# Designing a minibinder against a ribosomal protein acetyltransferase

The surface our binder covers centres on a β-strand of the target, whose backbone is open to hydrogen bonding. Helices flank this strand, and a loop containing prolines and serines follows it. The target is [ribosomal protein bS18]-alanine N-acetyltransferase from Motiliproteus, possibly just one domain of it.

Target sequence: MQLDDIEIVVELEQQLFETPWDRLRFQRSLERQQPAWVALSNSPEPSEFPVGYLVASSGGGVADLLTIGVSPKCQRSGIAAQLLAQLLTQLQSQQVQELFLEVRVSNEAAIGFYRANGFEQVGVRRNYYRRPATPDEAEGREDGLLFKRELTQG

Starting binder, 89 residues: DNNVMLYPLSQARPVSVKATPAPGITATVKAYLAKDANGKDKILIFWRETKDGKTKPRYKVIDVSDLDKKKKSKTVKLSEGLTATVTLN

All structures and binding changes here are computed from the predicted interface of each variant, and none is measured.

The binder's first strand pairs with the target strand that runs from Ala36 to Ser41. Its fifth strand lies against the target's Ile8, Leu40 and the loop from Asn42 to Pro50. We compare each variant with the template, meaning the best design so far. Substitutions always refer to the binder.

## L6I and P57A

The L6I/P57A variant is predicted to bind the target more avidly than the template, here the starting design.

Binder Leu6, in the first strand, packs against the target's Trp37, Ala39, Gln82, Leu83 and Gln86, and isoleucine keeps these partners. In the fifth strand, binder Pro57 touches target Glu7, Ile8 and Glu11, whereas alanine reaches only Ile8. No added contact explains the gain. Isoleucine favors strands and proline constrains them, so either substitution may help the backbone, but we cannot separate their effects. Both are carried forward in the new template.

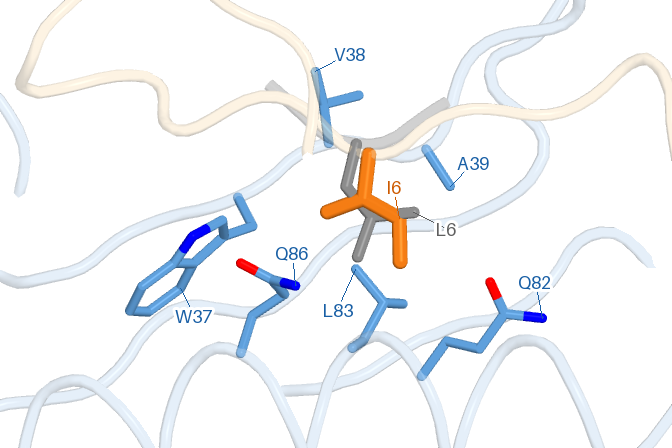
L6I beside target Trp37, Ala39, Gln82, Leu83 and Gln86, with the old side chain gray, the new one orange and target residues blue. Dashes in these pictures mark polar contacts in a single prediction; only those that persist from model to model count as bonds in the text.

## Y59L

Incorporating Y59L is expected to reduce affinity sharply.

Binder Tyr59, in the fifth strand, packs against target Ile8, Leu40, Ser41, Ser47, Phe49 and Pro50, and hydrogen bonds to the backbone of Ser41 and Phe49. Leucine keeps only the Leu40 packing, and its main-chain hydrogen bond moves from target Ser47 to Glu48. Contacts elsewhere rearrange too. Hydrophobicity alone seems insufficient at a site that accommodates a flat ring with a polar tip. The template keeps Tyr59.

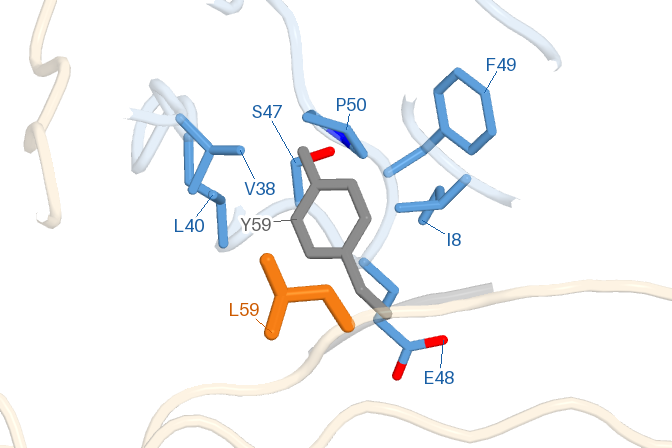
Y59L with target Ile8, Leu40, Ser47, Glu48, Phe49 and Pro50.

## Y7D and L9W

Once Y7D and L9W are introduced, the design is predicted to become a much weaker binder.

In the template, binder Tyr7 pairs its backbone with target Val38 and packs on Leu40. Binder Leu9, in the loop just after the first strand, sits against target Met1, Ala36, Trp37 and Val38. The variant cannot be placed on the target with confidence, so we have no new contacts to read. Aspartate may put a charge on a nonpolar surface, and tryptophan may be too bulky. Neither substitution is kept.

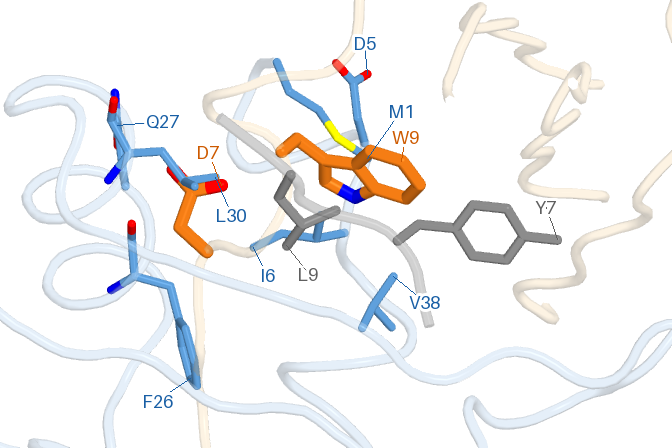
Y7D and L9W laid onto the earlier design's pose, near target Met1, Phe26, Gln27, Leu30 and Val38.

## L9Q and Y32T

After L9Q and Y32T, computed affinity for the target is greatly reduced.

Again no reliable binding mode emerges. Glutamine brings a polar amide to the largely nonpolar site of binder Leu9. Binder Tyr32, in the third strand, packs on target Met1 and Asp5 and hydrogen bonds to Asp5, a reach that threonine probably cannot match. Either change could be responsible, and the template stays as it is.

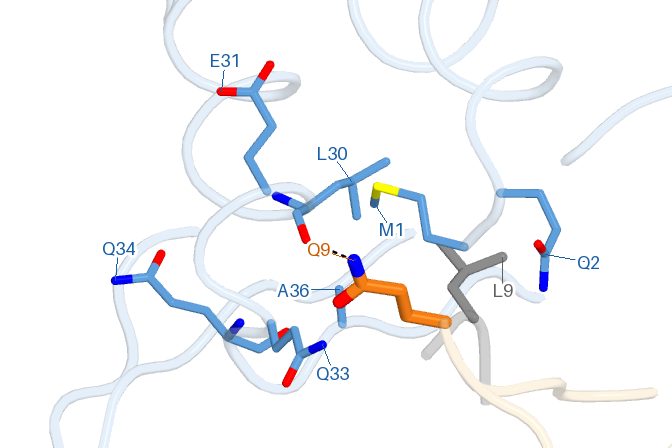
L9Q with target Met1, Leu30, Gln33, Gln34 and Ala36.

## I6E and K60A

Where I6E and K60A are made, the binder's modelled affinity slips.

Glutamate at binder position 6 still touches target Gln82, Leu83 and Gln86, but loses the packing that isoleucine makes on Trp37 and Ala39. In the fifth strand, binder Lys60 hydrogen bonds to the backbone of target Pro44, while alanine merely rests against that residue. A carboxylate in a partly hydrophobic site is a plausible cause, though the pair does not isolate it. We keep neither.

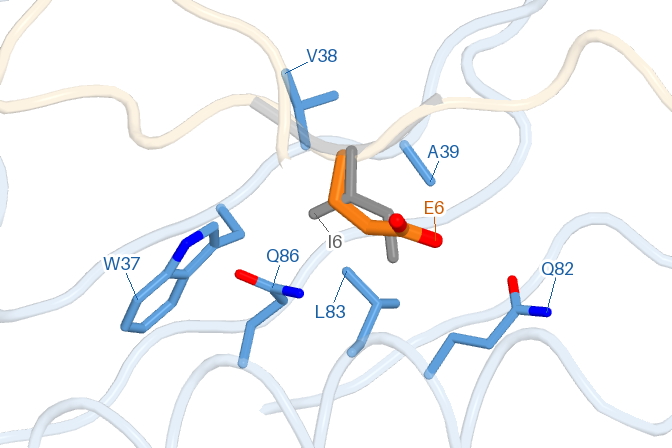
I6E with target Trp37, Ala39, Gln82, Leu83 and Gln86.

## Y59R and V61H

Set against the template, Y59R with V61H comes out far worse in predicted binding.

The variant has no dependable position on the target. Arginine replaces the closely packed ring of binder Tyr59 with a flexible, charged chain. Histidine puts a larger, more polar group where binder Val61 touches target Leu40. Since Y59L alone is so costly, losing the tyrosine may suffice to explain the result. Both substitutions are dropped.

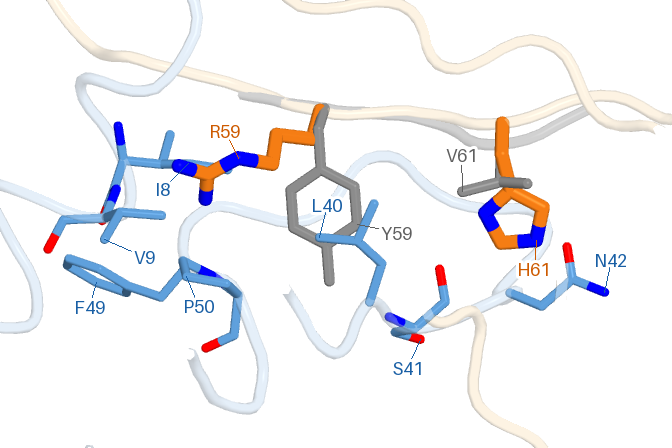
Y59R and V61H laid onto the earlier design's pose, near target Ile8, Leu40, Ser41, Asn42, Phe49 and Pro50.

## Y7L and L78F

The Y7L/L78F variant is likely to bind far less avidly than the template.

Leucine at binder position 7 preserves the backbone pairing with target Val38 but gives up the tyrosine's packing on Leu40. Position 78, in the binder's sixth strand, only grazes target Pro46 as either leucine or phenylalanine. New contacts from binder Met5 to target Asn42 and binder Leu9 to target Leu30 do not compensate. Lost cover over Leu40 may matter, but so may an effect of L78F on the binder's fold. The template is unchanged.

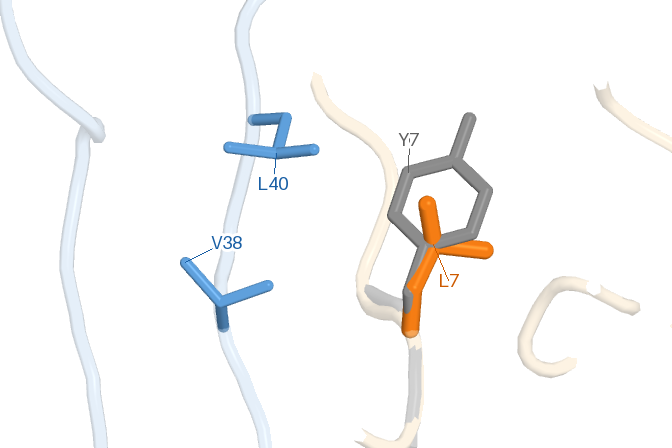
Y7L with target Val38 and Leu40.

## I6E and K30E

Incorporating I6E with K30E is predicted to lower affinity steeply.

In the template, binder Lys30 extends from the third strand to form a salt bridge with target Asp5. Glutamate would turn that attraction into repulsion, while I6E again puts charge where isoleucine meets target Trp37 and Ala39. No trustworthy complex forms in the prediction. I6E fares less badly when paired with K60A, which suggests that the charge reversal adds to the damage. Neither is retained.

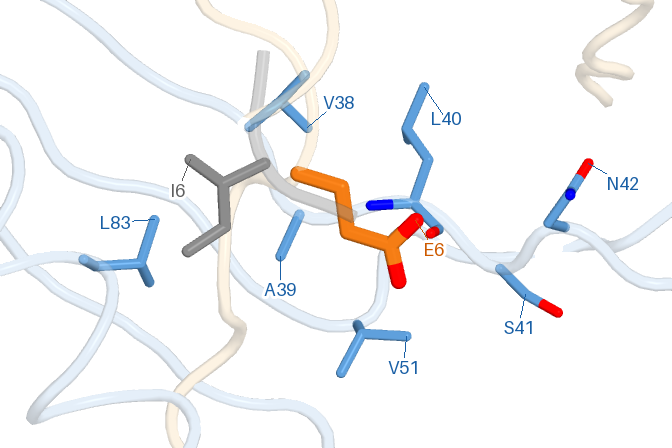
I6E laid onto the earlier design's pose, near target Val38, Ala39, Leu40, Val51 and Leu83.

## N3T

Once N3T is introduced, the design is expected to be a weaker binder.

Binder Asn3, in the loop before the first strand, makes a backbone hydrogen bond with target Asn42. Threonine makes the same bond, and binder Phe46 even gains contact with target Leu40. The contacts do not explain the decline. Asn3 stays.

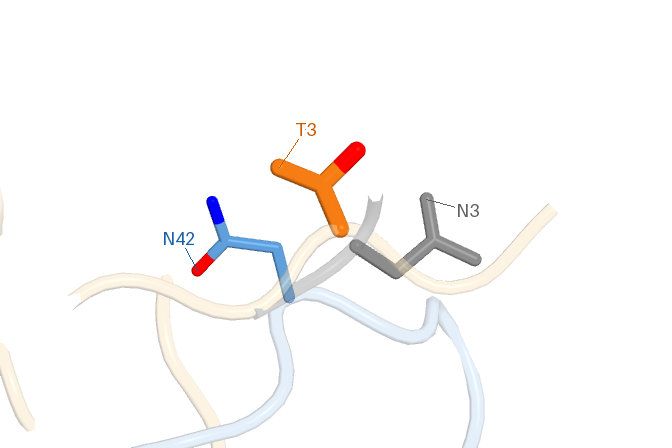
N3T beside target Asn42.

## W47I and Y59H

After W47I and Y59H, predicted affinity is reduced.

Binder Trp47, in the fourth strand, packs on target Pro46, which isoleucine hardly reaches. Histidine at binder position 59 keeps the tyrosine's packing on target Ile8, Leu40 and Ser47 and its hydrogen bond to Ser41, but loses Phe49 and Pro50. The salt bridge from binder Arg58 to target Glu48 also disappears. A small polar ring appears to be a partial substitute for tyrosine, although W47I may share the cost. We carry neither forward.

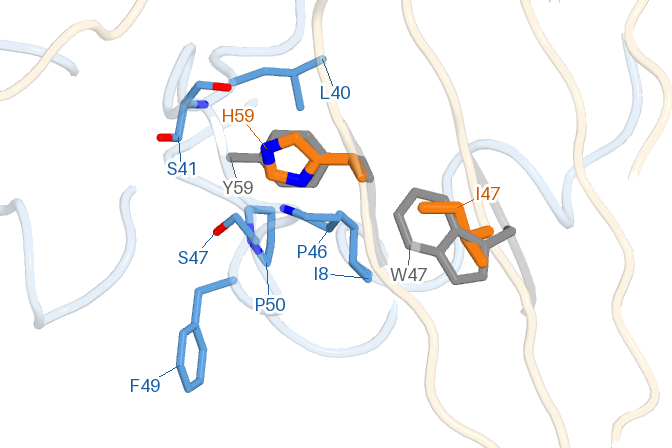
Y59H and W47I with target Ile8, Leu40, Ser41, Pro46, Ser47, Phe49 and Pro50.

## D1Q and R58N

Where D1Q and R58N are made, computed affinity falls a long way.

Binder Asp1, at the amino terminus, has no stable contact with the target. Binder Arg58, in the fifth strand, packs on target Glu48 and forms a salt bridge with it, which asparagine cannot do. Yet the variant's placement is too uncertain to interpret, and with a second substitution present we cannot blame that bridge. The template stands.

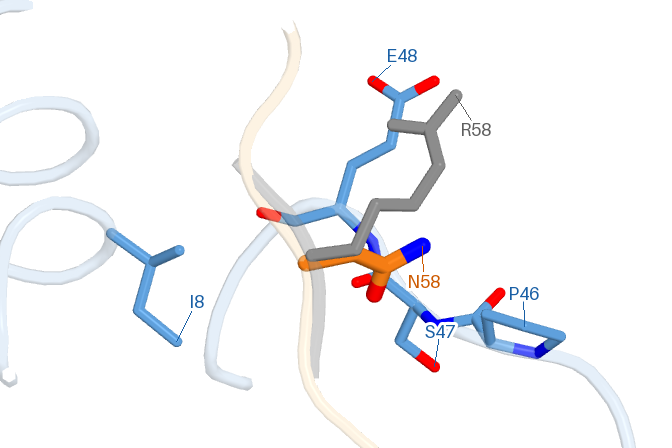
R58N laid onto the earlier design's pose, near target Ile8, Pro46, Ser47 and Glu48.

## P8D

Set against the template, P8D comes out better in predicted binding.

Binder Pro8, at the end of the first strand, packs on target Trp37. Aspartate only brushes Ala36 and Trp37, and binder Val4 loses its contact with target Ala39, so the contacts do not account for the gain. Replacing proline restores a backbone NH and relaxes the chain, which may help the strand settle against the target. P8D joins L6I and P57A in the template.

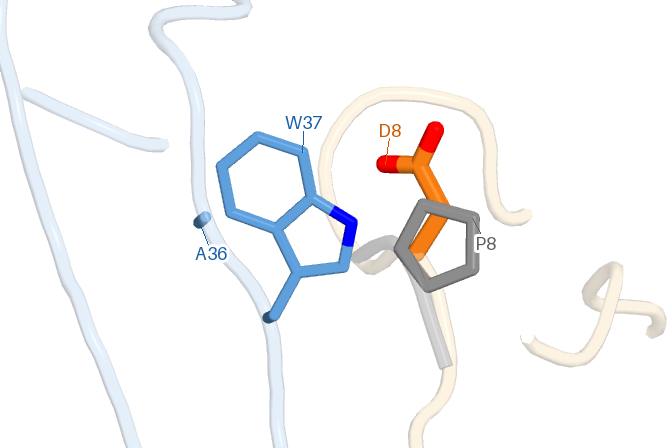
P8D beside target Ala36 and Trp37.

## L78K

The L78K variant is predicted to bind less avidly than the template.

Like leucine, lysine at binder position 78 scarcely touches target Pro46. The differences lie elsewhere. Binder Leu9 loses target Met1 and Trp37, and binder Tyr32 loses its hydrogen bond to target Asp5, while binder Ala37 and Phe46 pick up target Gln86 and Leu40, respectively. Leu78 may support the interface indirectly through the fold, which would also fit the L78F result. We keep the leucine.

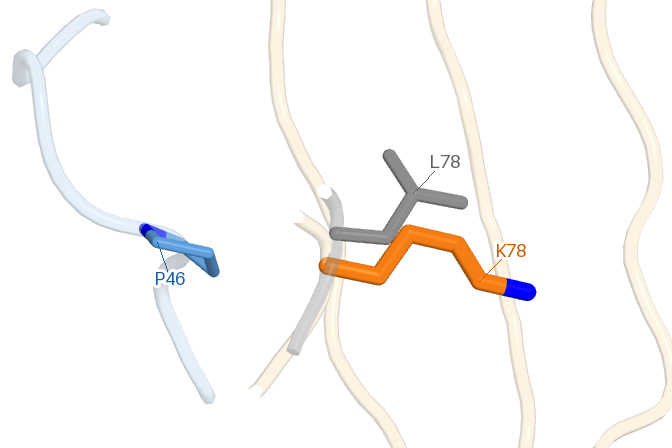
L78K near target Pro46.

## M5V

Incorporating M5V is expected to reduce affinity.

Binder Met5, in the first strand, hydrogen bonds through its backbone to target Leu40. Valine does likewise, and binder Val4 regains target Ala39. Nothing in these contacts explains the loss, even though valine generally suits strands. Met5 remains.

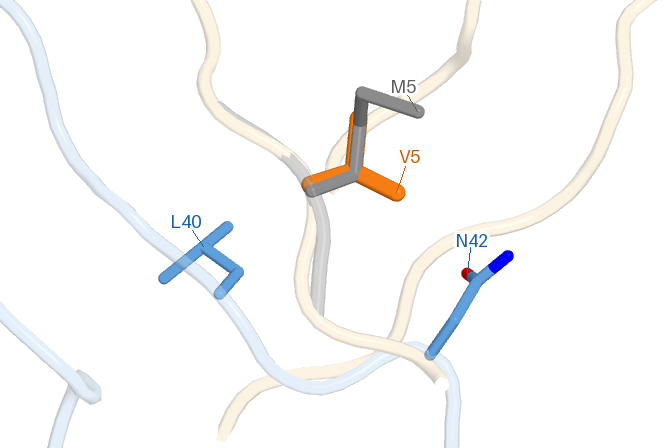
M5V with target Leu40 and Asn42.

## K60T

Once K60T is introduced, the design is modelled as neither a tighter nor a weaker binder.

Binder Lys60 hydrogen bonds to the backbone of target Pro44, whereas threonine makes no lasting contact. That bond therefore seems dispensable, which points toward I6E as the likelier cause of the decline in I6E/K60A. With no gain, the template keeps lysine.

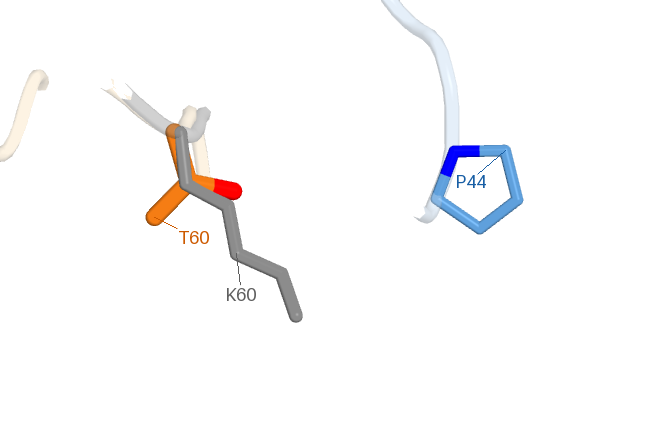
K60T near target Pro44.

## V4I

After V4I, predicted affinity is essentially unchanged.

Binder Val4, in the first strand, packs on target Val51 and Ile79, and so does isoleucine. Elsewhere, binder Arg48 gains a salt bridge to target Glu7 and binder Leu9 loses target Met1. This nonpolar patch appears to accept either branched side chain without rewarding the extra carbon. Val4 is retained.

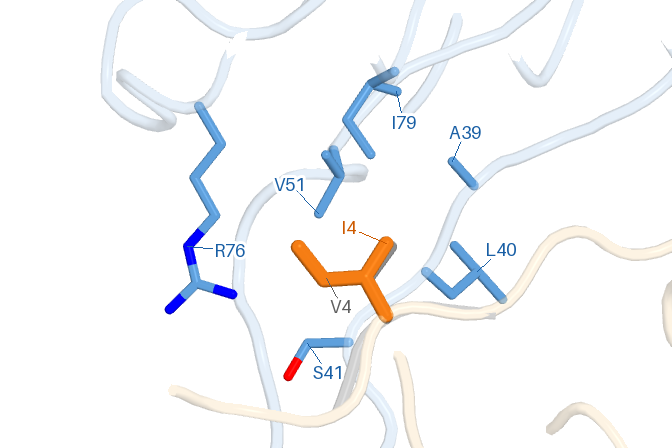
V4I with target Ala39, Leu40, Val51, Arg76 and Ile79.

## Y59F

Where Y59F is made, the binder's expected affinity drops.

This substitution removes only the hydroxyl of binder Tyr59. The ring still packs on target Leu40, Ser47, Phe49 and Pro50, but the hydrogen bonds to the backbone of Ser41 and Phe49 vanish, along with packing on Ile8 and Ser41. The loss is milder than with leucine, so we infer that the ring and the hydroxyl each contribute. Tyrosine stays.

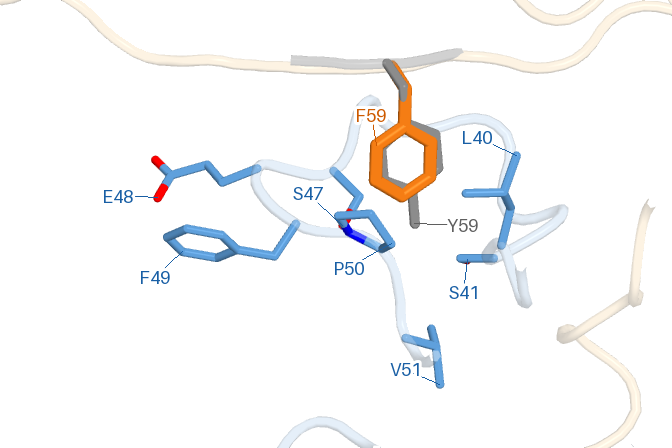
Y59F with target Leu40, Ser41, Ser47, Phe49 and Pro50.

## R58E

Set against the template, R58E comes out about equivalent in predicted binding.

The salt bridge from binder Arg58 to target Glu48 gives way to like charges close together. However, the new glutamate packs on target Pro46, Ser47 and Glu48, and binder Tyr7 gains a hydrogen bond to target Asn42. These contacts may compensate, or water may screen the charges. Either way, loss of the bridge alone is unlikely to explain the D1Q/R58N result. The template keeps Arg58.

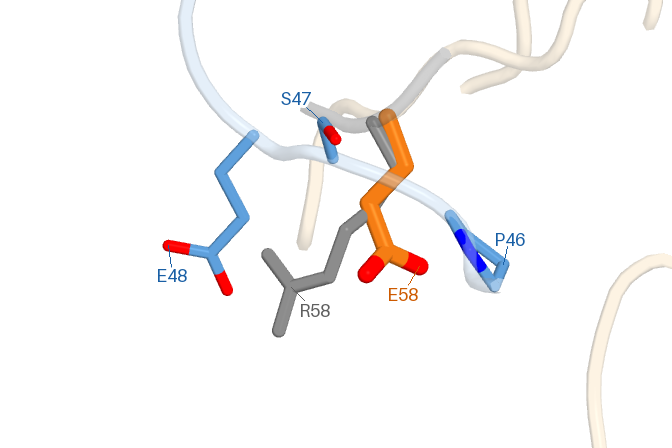
R58E with target Pro46, Ser47 and Glu48.

## The resulting design

The best design overall carries L6I, P8D and P57A. It is predicted to bind better than the starting design, and its interface is modelled with confidence.

Final sequence: DNNVMIYDLSQARPVSVKATPAPGITATVKAYLAKDANGKDKILIFWRETKDGKTKARYKVIDVSDLDKKKKSKTVKLSEGLTATVTLN

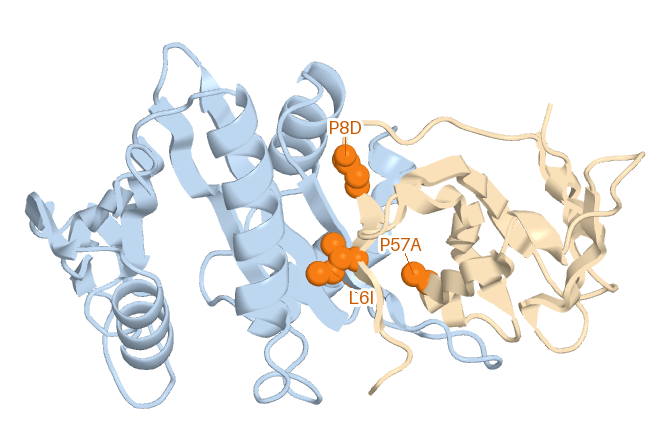
The whole final complex, with the target pale blue, the binder pale orange and side chains that differ from the start as orange spheres.

## What this target wants from a binder

The predictions favor a binder that pairs its backbone with target Ala36, Val38, Leu40 and Asn42, here through binder positions 9, 7, 5 and 3. Along that stretch they favor nonpolar side chains: valine or isoleucine at 4, and isoleucine at 6 against target Trp37, Ala39 and Leu83. Binder Tyr7 and Leu9 also look worth keeping, although the evidence comes from paired substitutions. The same caution applies to binder Lys30 and Tyr32 facing target Asp5, and to binder Trp47 on target Pro46.

The clearest preference is for tyrosine at binder position 59, with its ring against target Leu40, Phe49 and Pro50 and its hydroxyl available to the target backbone. The predictions also favor aspartate over proline at binder position 8, and favor keeping Asn3, Met5 and Leu78 for reasons their direct contacts do not reveal. Binder positions 58 and 60 each tolerate at least one replacement that removes their polar interaction.

What the predictions suggest avoiding is any loss of Tyr59's ring or hydroxyl and, more tentatively, acidic residues at binder positions 6, 7 and 30, or a polar or very bulky side chain at 9.